Reading a Minibinder Interface on the Flagellar Assembly Factor FliW

The target is FliW from Bacillaceae, a bacterial protein that takes part in building the flagellum. The binder is a 71-residue minibinder with three helices. Both the structures and the verdicts on binding here are computed; nothing has been measured in the laboratory.

Target sequence: MKIATKYHGEIEVNREEVITFSKGIPGFLEEEKFTLLPLNDEDIFFLLQSLKTPDLAFVITDPFAFYKEYDFNLASHYMTELDITSEKNVMVYAFVTMMDPFLESTINLQAPLILNREQKRGRQIILTDTDYKTKHPLFQKRMKQGESFCLS

Starting binder sequence: NPMSEEDREIEEEFERYMEEFERYKGDKKKFREAFREFLEFVPEYEETNPELIARLARRFLMWMFRRFRKQ

Modelled complex:
């Protein structure tokens, strides 16, 4: 199918490339269908592009590329909602807030995007049993003795 | 006046990272290893060379988002 986009013009999207968010995304509950547009060849950054709304797209990334110790337990009700029956079908992304200058950009580790690769179902979840915040630096400072890493 | 020696050394280090990224383009494992080191390089100079490092981080972003620019 062909869809209109603000940043890529008209693009062709195959049915298997459509991701359904049956409960939408927080703040955008009426947006149910998206597709992933790679921004680089190394699977680091993507646009999560609305099929319905051409100027609605989110920058998302692989959080494990930035925070290798990033980890959480996926609550069983999310696994049921997303029809996840195998760990191998779980994909994890995080939303990025692009700032100017770019080095001030942040990544939301508290509310990751969970995607069932096989069923093409997605949900942004909220982690409640972790110390992760909605704003972590995209660029981590090296820790020095006596300095603290500030998370907001 | 020409760029300071410190600025030149920072830019040379940045260019070495960019060279590694080109070398490992498409090799997700090796790229991610070099990328993790790069993520610590950029903020190291945020307080001492803020204008330079902001410019270099923007150059990295333009390279990283290259498929966006090709579409």
């Amino acid at each position: 199918m062909k869809i209109a986009t603000k940043y890529h013009g008209e693009i062709e999207v195959n049915r298997e490339e459509v991701i359904t968010f049956s409960k939408g995304i927080p703040g955008f509950l009426e947006e149910e269908k998206f597709t992933l547009l790679p921004l680089n060849d190394e699977d680091i950054f993507f646009l999560l592009q609305s099929l319905k709304t051409p100027d609605l797209a989110f920058v998302i990334t692989d959080p494990f590329a930035f925070y290798k110790e990033y980890d959480f337990n996926l609550a069983s009700h999310y696994m049921t909602e997303l029809d996840i029956t195998s760990e191998k079908n779980v994909m994890v992304y995080a939303f990025v807030t692009m700032m100017d200058p770019f080095l001030e950009s942040t990544i939301n580790l508290q509310a990751p995007l969970i995607l069932n690769r096989e069923q093409k179902r997605g949900r942004q979840i909220i982690l409640t049993d972790t110390d992760y915040k909605t704003k972590h630096p995209l660029f981590q400072k090296r820790m020095k003795q006596g300095e603290s890493f500030c998370l907001s | 006046n020409p760029m300071s020696e410190e600025d030149r050394e920072i830019e040379e280090e940045f260019e070495r990272y960019m060279e590694e990224f080109e070398r490992y383009k498409g090799d997700k494992k090796k790229f991610r290893e070099a990328f993790r080191e790069f993520l610590e390089f950029v903020p190291e100079y945020e307080e001492t060379n803020p204008e330079l490092i902001a410019r270099l981080a923007r150059r990295f972003l333009m390279w990283m988002f290259r498929r966006f620019r090709k579409q």

In the starting design, helix 2, helix 3 and the C-terminal loop are modelled against the target. On helix 2, binder F31 and F35 meet the target's I44 and F66, with K28 and R32 pairing with the acids D43 and D62. Farther along, binder L39, V42 and P43 cover the target's F139, and E40, E44 and E46 face its basic R142 and K141. On helix 3, binder F60, L61, M64 and F65 lie over the target's F102, M98, I44 and F45. In the loop, binder R66 and R67 pair with the target's D41 and share backbone hydrogen bonds with its L39, while F68 covers Y7, H8 and L39.

Problem: The first design makes the substitutions E46R, near the end of helix 2, and R58D, on helix 3. Each reverses a charge. How does the complex respond?

Solution: E46R + R58D is a predicted gain and becomes the current lead. E46 touched the target's L103 and paired with its K141. R46 gives up that salt bridge, stays on L103, and its side chain hydrogen-bonds to the backbone of L103 and F139. R58 had no steady partner; D58 reaches P101 and the backbone of F102, though it sits near the like-charged D100. The new polar contacts probably help, but the two substitutions cannot be credited separately.

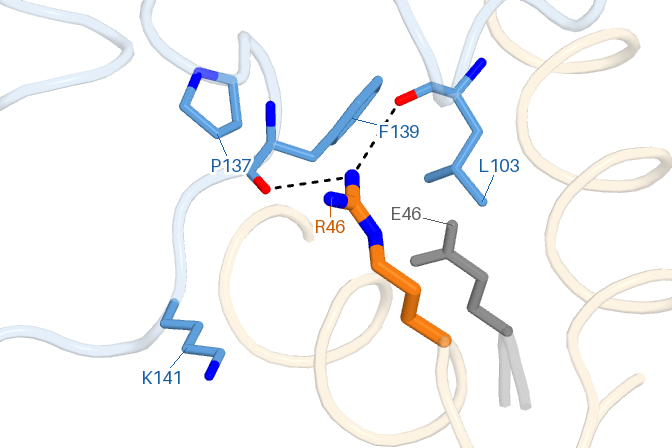
Close-up of E46R, with the old side chain in gray, the new one in orange, and the target's L103, P137, F139 and K141 in blue. Throughout, dashed lines are the polar contacts of just the one model drawn; the text follows the consensus of the predictions, so the two can differ.

Problem: Next come L39M on helix 2 and M64W on helix 3. One swaps a branched side chain for a flexible one; the other brings in a large aromatic. Does the added size pay?

Solution: L39M + M64W is predicted to destabilize the complex, by a large margin, so the current lead stays. M39 still covers the target's F66 and F139, and W64 still covers N40, I44 and F45 while adding a hydrogen bond to E42. Some neighbors slip: binder F35 leaves A65, and F65 leaves M98. Tryptophan's bulk may crowd the site, but these contacts do not explain so large a loss.

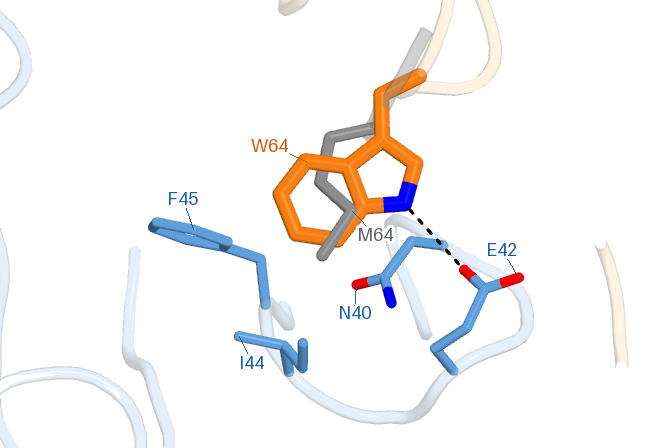
Close-up of M64W beside the target's N40, E42, I44 and F45.

Problem: P50Y, at helix 3, trades a proline for a larger aromatic with a hydroxyl, and R67K, in the C-terminal loop, trades one basic residue for another. What should follow?

Solution: P50Y + R67K is expected to enhance affinity, and it becomes the current lead. P50 only grazed the target's L103, whereas Y50 rests on L103 and E104 and hydrogen-bonds to E104. K67 retains the backbone hydrogen bond with L39, the contact with N40 and the salt bridge with D41. Tyrosine's mix of ring and hydroxyl plausibly suits this spot, but this design alone does not divide the credit.

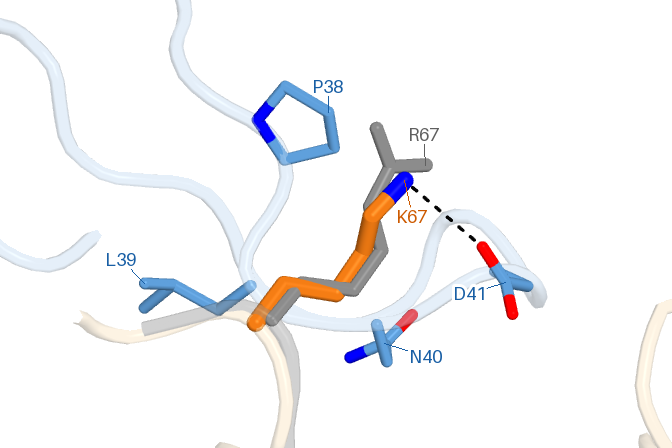
Close-up of R67K with the target's P38, L39, N40 and D41.

Problem: Two loop substitutions come together: R66G removes a whole charged side chain, and F68I replaces an aromatic ring with a smaller aliphatic group. Can the loop spare them?

Solution: For R66G + F68I the model gives a predicted loss, and the current lead is kept. R66 shared a backbone hydrogen bond with the target's L39 and paired with D41 and E42; G66 has no steady contact. F68 covered Y7, H8, L39 and L47, while I68 keeps only H8 and L39. Glycine cannot answer the two acids, which may be part of the cost.

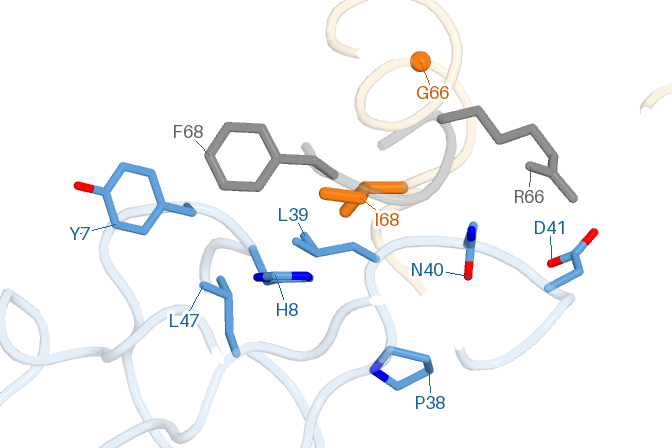
Close-up of F68I and R66G near the target's Y7, H8, P38, L39, N40, D41 and L47.

Problem: On helix 2, F31D and L39K replace two nonpolar side chains with an acid and a base. Will this part of the target accept charge?

Solution: F31D + L39K is a large predicted loss; the current lead remains. F31 had covered the target's E42 and I44, and L39 its F66 and F139. The variant cannot be placed reliably on the target, so there are no new contacts to compare. A likely reason is that charged groups are poor substitutes beside I44, F66 and F139.

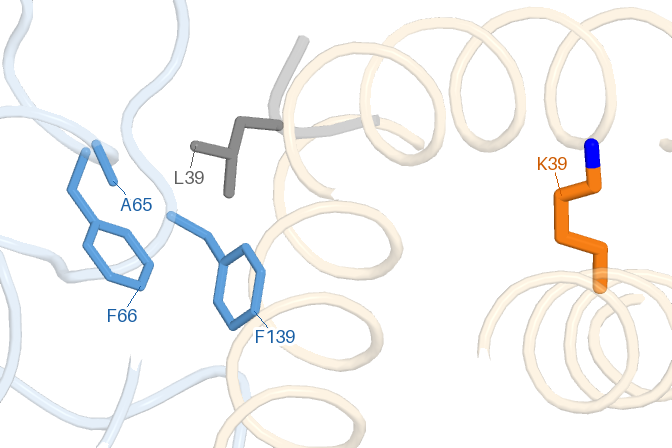
Close-up of L39K, the variant laid onto the earlier design's pose, with the target's A65, F66 and F139.

Problem: K28M, early in helix 2, and F65M, on helix 3, both install methionine, once for a charged residue and once for an aromatic. Is methionine a fair replacement?

Solution: K28M + F65M is predicted to destabilize the complex strongly, leaving the current lead in place. K28 touched the target's E42 and D43 and formed a salt bridge with D43; F65 covered L39, F45 and M98. The modelled placement of the variant is too uncertain to read contacts from. Methionine has no charge to offer D43, which may contribute, though the two substitutions are not separated.

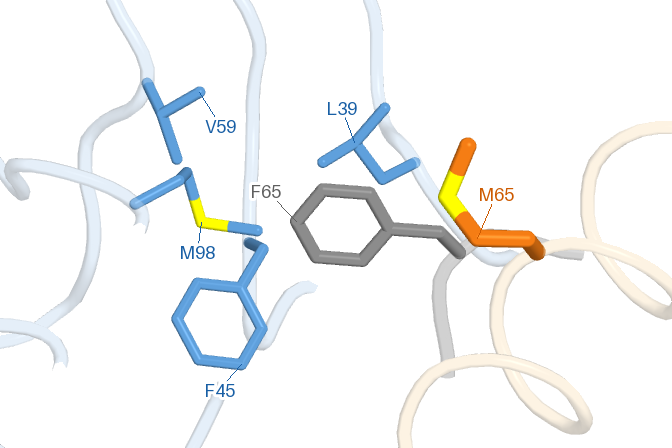
Close-up of F65M with the target's L39, F45, V59 and M98.

Problem: F35I, in the middle of helix 2, gives up a ring, and A54E, on helix 3, turns a small side chain into a longer acidic one. What is the effect?

Solution: F35I + A54E is expected to reduce affinity severely, and the current lead holds. F35 lay over the target's A65 and F66, while I35 makes only slight contact with A65. E54 keeps P101 but loses L103, and nearby Y50 no longer rests on E104. Isoleucine's smaller, ringless side chain probably fills the F35 site less well; the share owed to A54E is unknown.

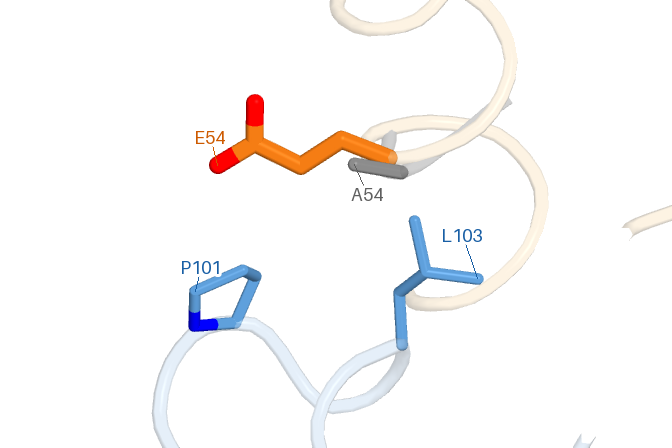
Close-up of A54E beside the target's P101 and L103.

Problem: F31M and E44H both fall on helix 2. The first keeps a nonpolar side chain without the ring; the second exchanges an acid for histidine. Does the interface hold?

Solution: A predicted loss follows for F31M + E44H, so the current lead does not change. M31 still touches the target's E42 but lets go of I44, which F31 had covered. E44 had no steady contact, and H44 finds F149. Elsewhere, K28 moves off D43 and R66 loses its backbone hydrogen bond with L39. Methionine seems an incomplete stand-in for the aromatic ring.

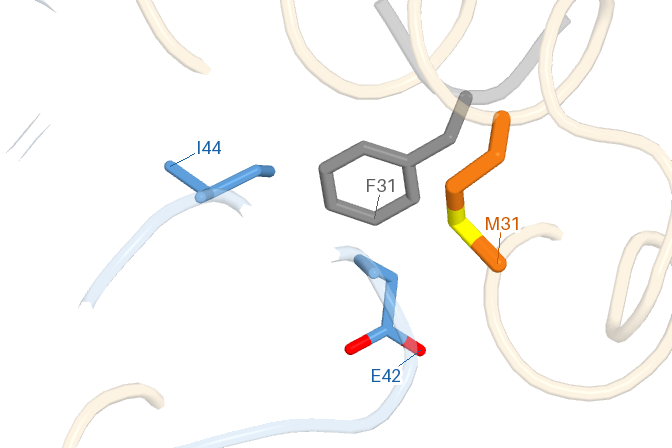
Close-up of F31M with the target's E42 and I44.

Problem: F35D puts an acid in the middle of helix 2, while D58V removes one from helix 3. How does this exchange of polarity fare?

Solution: F35D + D58V is a large predicted loss, and the current lead stands. F35 had covered the target's A65 and F66. D58 hydrogen-bonded to the backbone of F102 while lying near the like-charged D100. With no dependable placement for the variant, its own contacts cannot be judged. An acid is probably a poor match for the nonpolar surface at A65 and F66, but the pair does not isolate that effect.

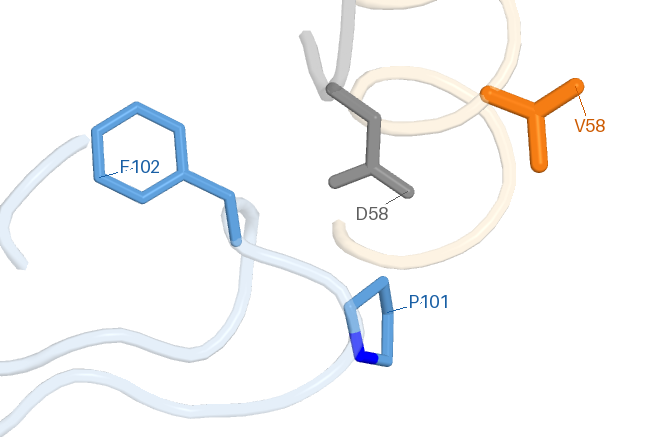
Close-up of D58V, the variant laid onto the earlier design's pose, with the target's P101 and F102.

Problem: On helix 3, A54R and M64K each introduce a long basic side chain at a nonpolar position. Can the target, which has several acids nearby, use them?

Solution: A54R + M64K is predicted to destabilize the complex by a wide margin; the current lead is retained. A54 sat against the target's P101 and L103, and M64 against N40, I44 and F45. The model gives no trustworthy position for the variant. Positive charge probably fits badly where the existing contacts are largely nonpolar.

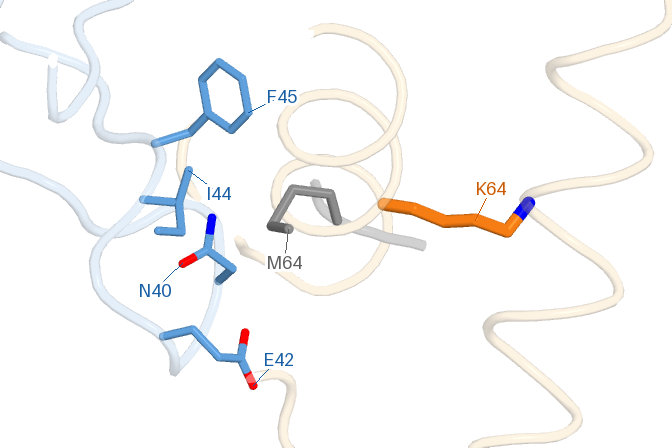
Close-up of M64K, the variant laid onto the earlier design's pose, with the target's N40, E42, I44 and F45.

Problem: E44Y and R46Y place two tyrosines near the end of helix 2, each in place of a charged residue. What do they change?

Solution: Very little: E44Y + R46Y is predicted to be about even with the current lead, which is kept. Y44, like E44, has no steady contact. R46 touched the target's L103, hydrogen-bonded to the backbone of L103 and F139, and paired with E104. Y46 instead touches L103, E104 and K141 and hydrogen-bonds to E104. Tyrosine's size and hydroxyl may make up for the lost charge.

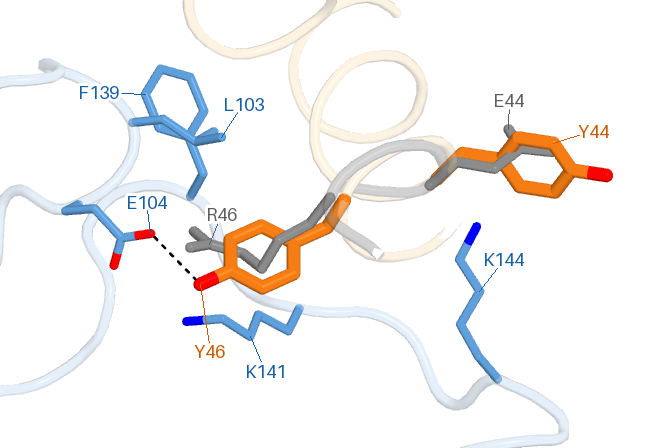
Close-up of R46Y and E44Y near the target's L103, E104, F139, K141 and K144.

Problem: R23K, on helix 1, and K67R, in the C-terminal loop, both exchange one basic residue for another. Does the choice of base matter?

Solution: No clear change is predicted for R23K + K67R, and the current lead stays. Residue 23 lacks a steady target contact either way. R67 keeps what K67 had, namely the backbone hydrogen bond with the target's L39, the contact with N40 and the salt bridge with D41, and adds P38. Either base can supply the positive charge, so the earlier gain with P50Y + R67K may owe more to Y50, though this is not proven.

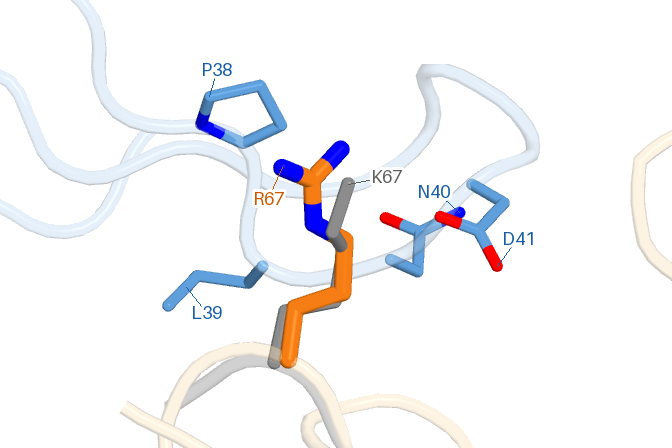
Close-up of K67R with the target's P38, L39, N40 and D41.

Problem: P43E, on helix 2, introduces an acid near the target's basic K141 and R142, while R66F, in the loop, replaces a base with an aromatic. What is the net result?

Solution: P43E + R66F is a large predicted loss, so the current lead is unchanged. P43 covered the target's F139, Q140 and K141; E43 keeps K141 and hydrogen-bonds to the backbone of R142, but leaves the other two. R66 had its backbone hydrogen bond with L39 and salt bridges with D41 and E42, and F66 has no steady contact. Phenylalanine has no charge to pair with those acids, a likely part of the cost.

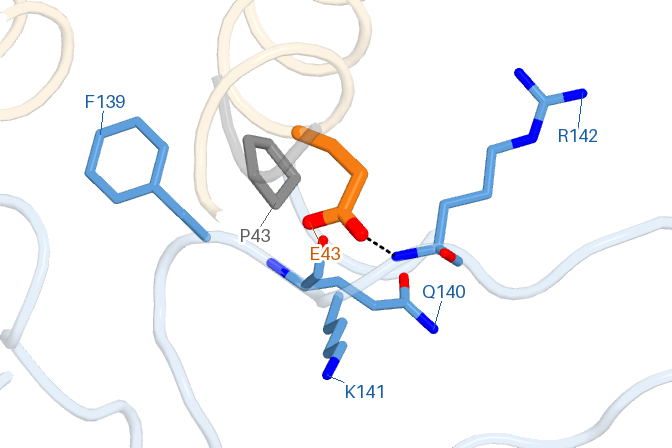
Close-up of P43E with the target's F139, Q140, K141 and R142.

Problem: Y24I, at the end of helix 1, and F68D, in the loop, each remove an aromatic ring. Could an acid near the target's H8 compensate?

Solution: Y24I + F68D is expected to reduce affinity, and the current lead remains. D68 does hydrogen-bond to H8, but it loses the Y7, L39 and L47 contacts that F68 made. Y24 had only a slight touch on E42, and I24 has none. One polar contact probably does not repay the lost nonpolar coverage.

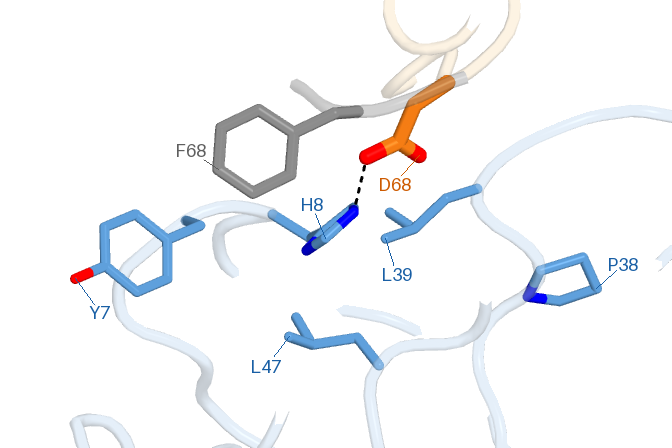
Close-up of F68D near the target's Y7, H8, P38, L39 and L47.

Problem: R46K, on helix 2, keeps a positive charge, and F65L, on helix 3, keeps a nonpolar side chain without the ring. Are these milder exchanges tolerated?

Solution: They appear to be: R46K + F65L is predicted to bind about as well as the current lead, which is kept. K46 holds the target's L103 and hydrogen-bonds to the backbone of F139, but loses the salt bridge with E104. L65 keeps L39 and gives up F45 and M98. Preserved charge may help at 46, yet the contacts do not explain why the thinner coverage at 65 carries no clear penalty.

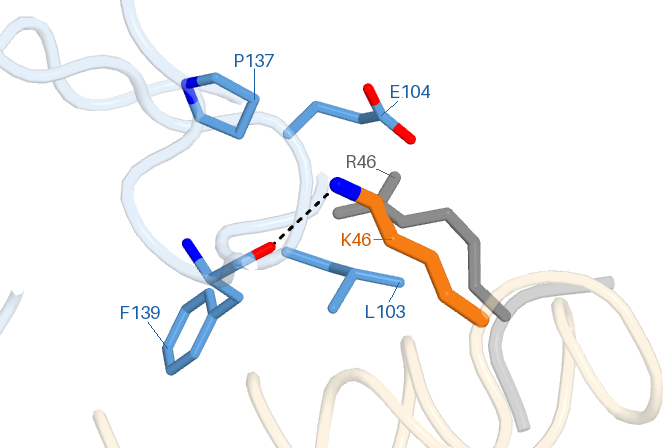
Close-up of R46K beside the target's L103, E104, P137 and F139.

Problem: R46N, on helix 2, and F68V, in the loop, both shorten a side chain. Is there enough reach left?

Solution: R46N + F68V brings a predicted loss, and the current lead is not replaced. N46 only grazes the target's L103, without R46's backbone hydrogen bonds or its salt bridge with E104. V68 keeps L39 but drops Y7, H8 and L47. Smaller side chains reach less of the target, which fits the result without showing which substitution costs more.

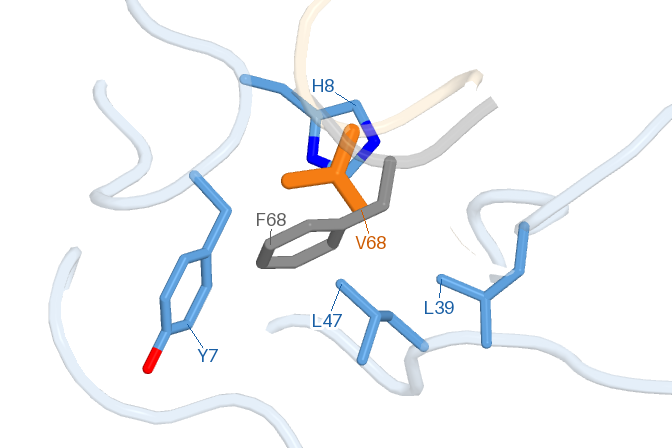
Close-up of F68V with the target's Y7, H8, L39 and L47.

Problem: G26V adds a branched side chain in the loop before helix 2, and F60L replaces an aromatic on helix 3. What happens to the complex?

Solution: G26V + F60L is predicted to destabilize the complex greatly, so the current lead holds. The backbone of G26 hydrogen-bonded to the target's E42, and F60 made only light contact with F102. The variant has no reliable modelled placement. Valine's extra bulk may disturb the loop, but F60L changes at the same time, so the cause stays open.

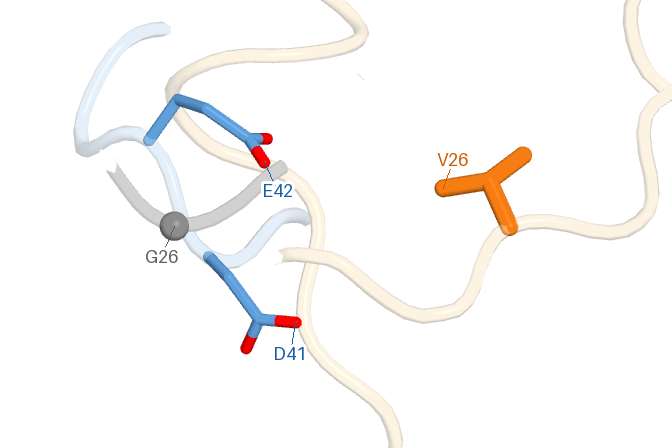
Close-up of G26V, the variant laid onto the earlier design's pose, with the target's D41 and E42.

The best design overall is the one carrying E46R, P50Y, R58D and R67K. It is a predicted gain over the start, and its interface is modelled with confidence.

Final binder sequence: NPMSEEDREIEEEFERYMEEFERYKGDKKKFREAFREFLEFVPEYRETNYELIARLADRFLMWMFRKFRKQ

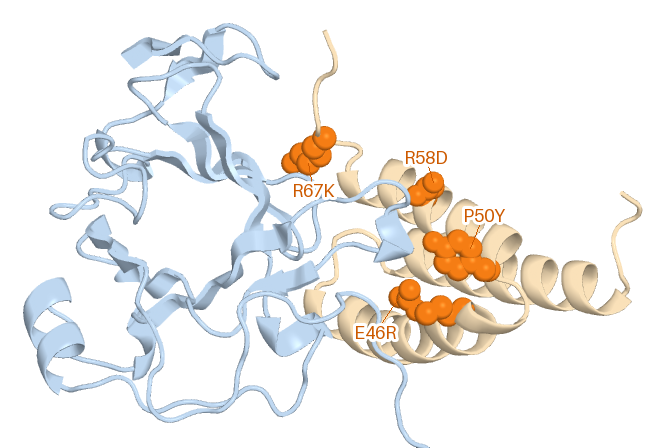
The whole final complex, with the target in pale blue, the binder in pale orange, and the side chains that differ from the start as orange spheres.

What does this target want from a binder? The predictions favor a nonpolar core on helices 2 and 3. Binder F31 and F35 are best left aromatic: every replacement tried there came with a loss, whether nonpolar or acidic. L39 and M64 are also best kept, since a charge, or even another nonpolar side chain, accompanied a large loss at each. A54 favors staying small and uncharged. Position 65 looks more forgiving, as leucine was tolerated there although methionine, paired with K28M, was not.

Around that core, the predictions favor positive charge facing the target's acids: K28 toward D43, R66 toward D41 and E42, and either lysine or arginine at 67 toward D41. Position 46 accepts arginine, lysine or tyrosine, side chains that can reach L103 and its surroundings, while the short asparagine came with a loss. Y50 is a promising partner for L103 and E104. D58 is less certain, because its hydrogen bond to the backbone of F102 comes with a like charge nearby at D100. In the loop, F68 is favored over isoleucine, valine and aspartate.

What the predictions advise against is charge in the nonpolar core, trimming the loop's aromatic, and losing the basic residue at 66. Nearly every one of these lessons comes from paired substitutions, so each is a lead for single-substitution tests, not a settled rule.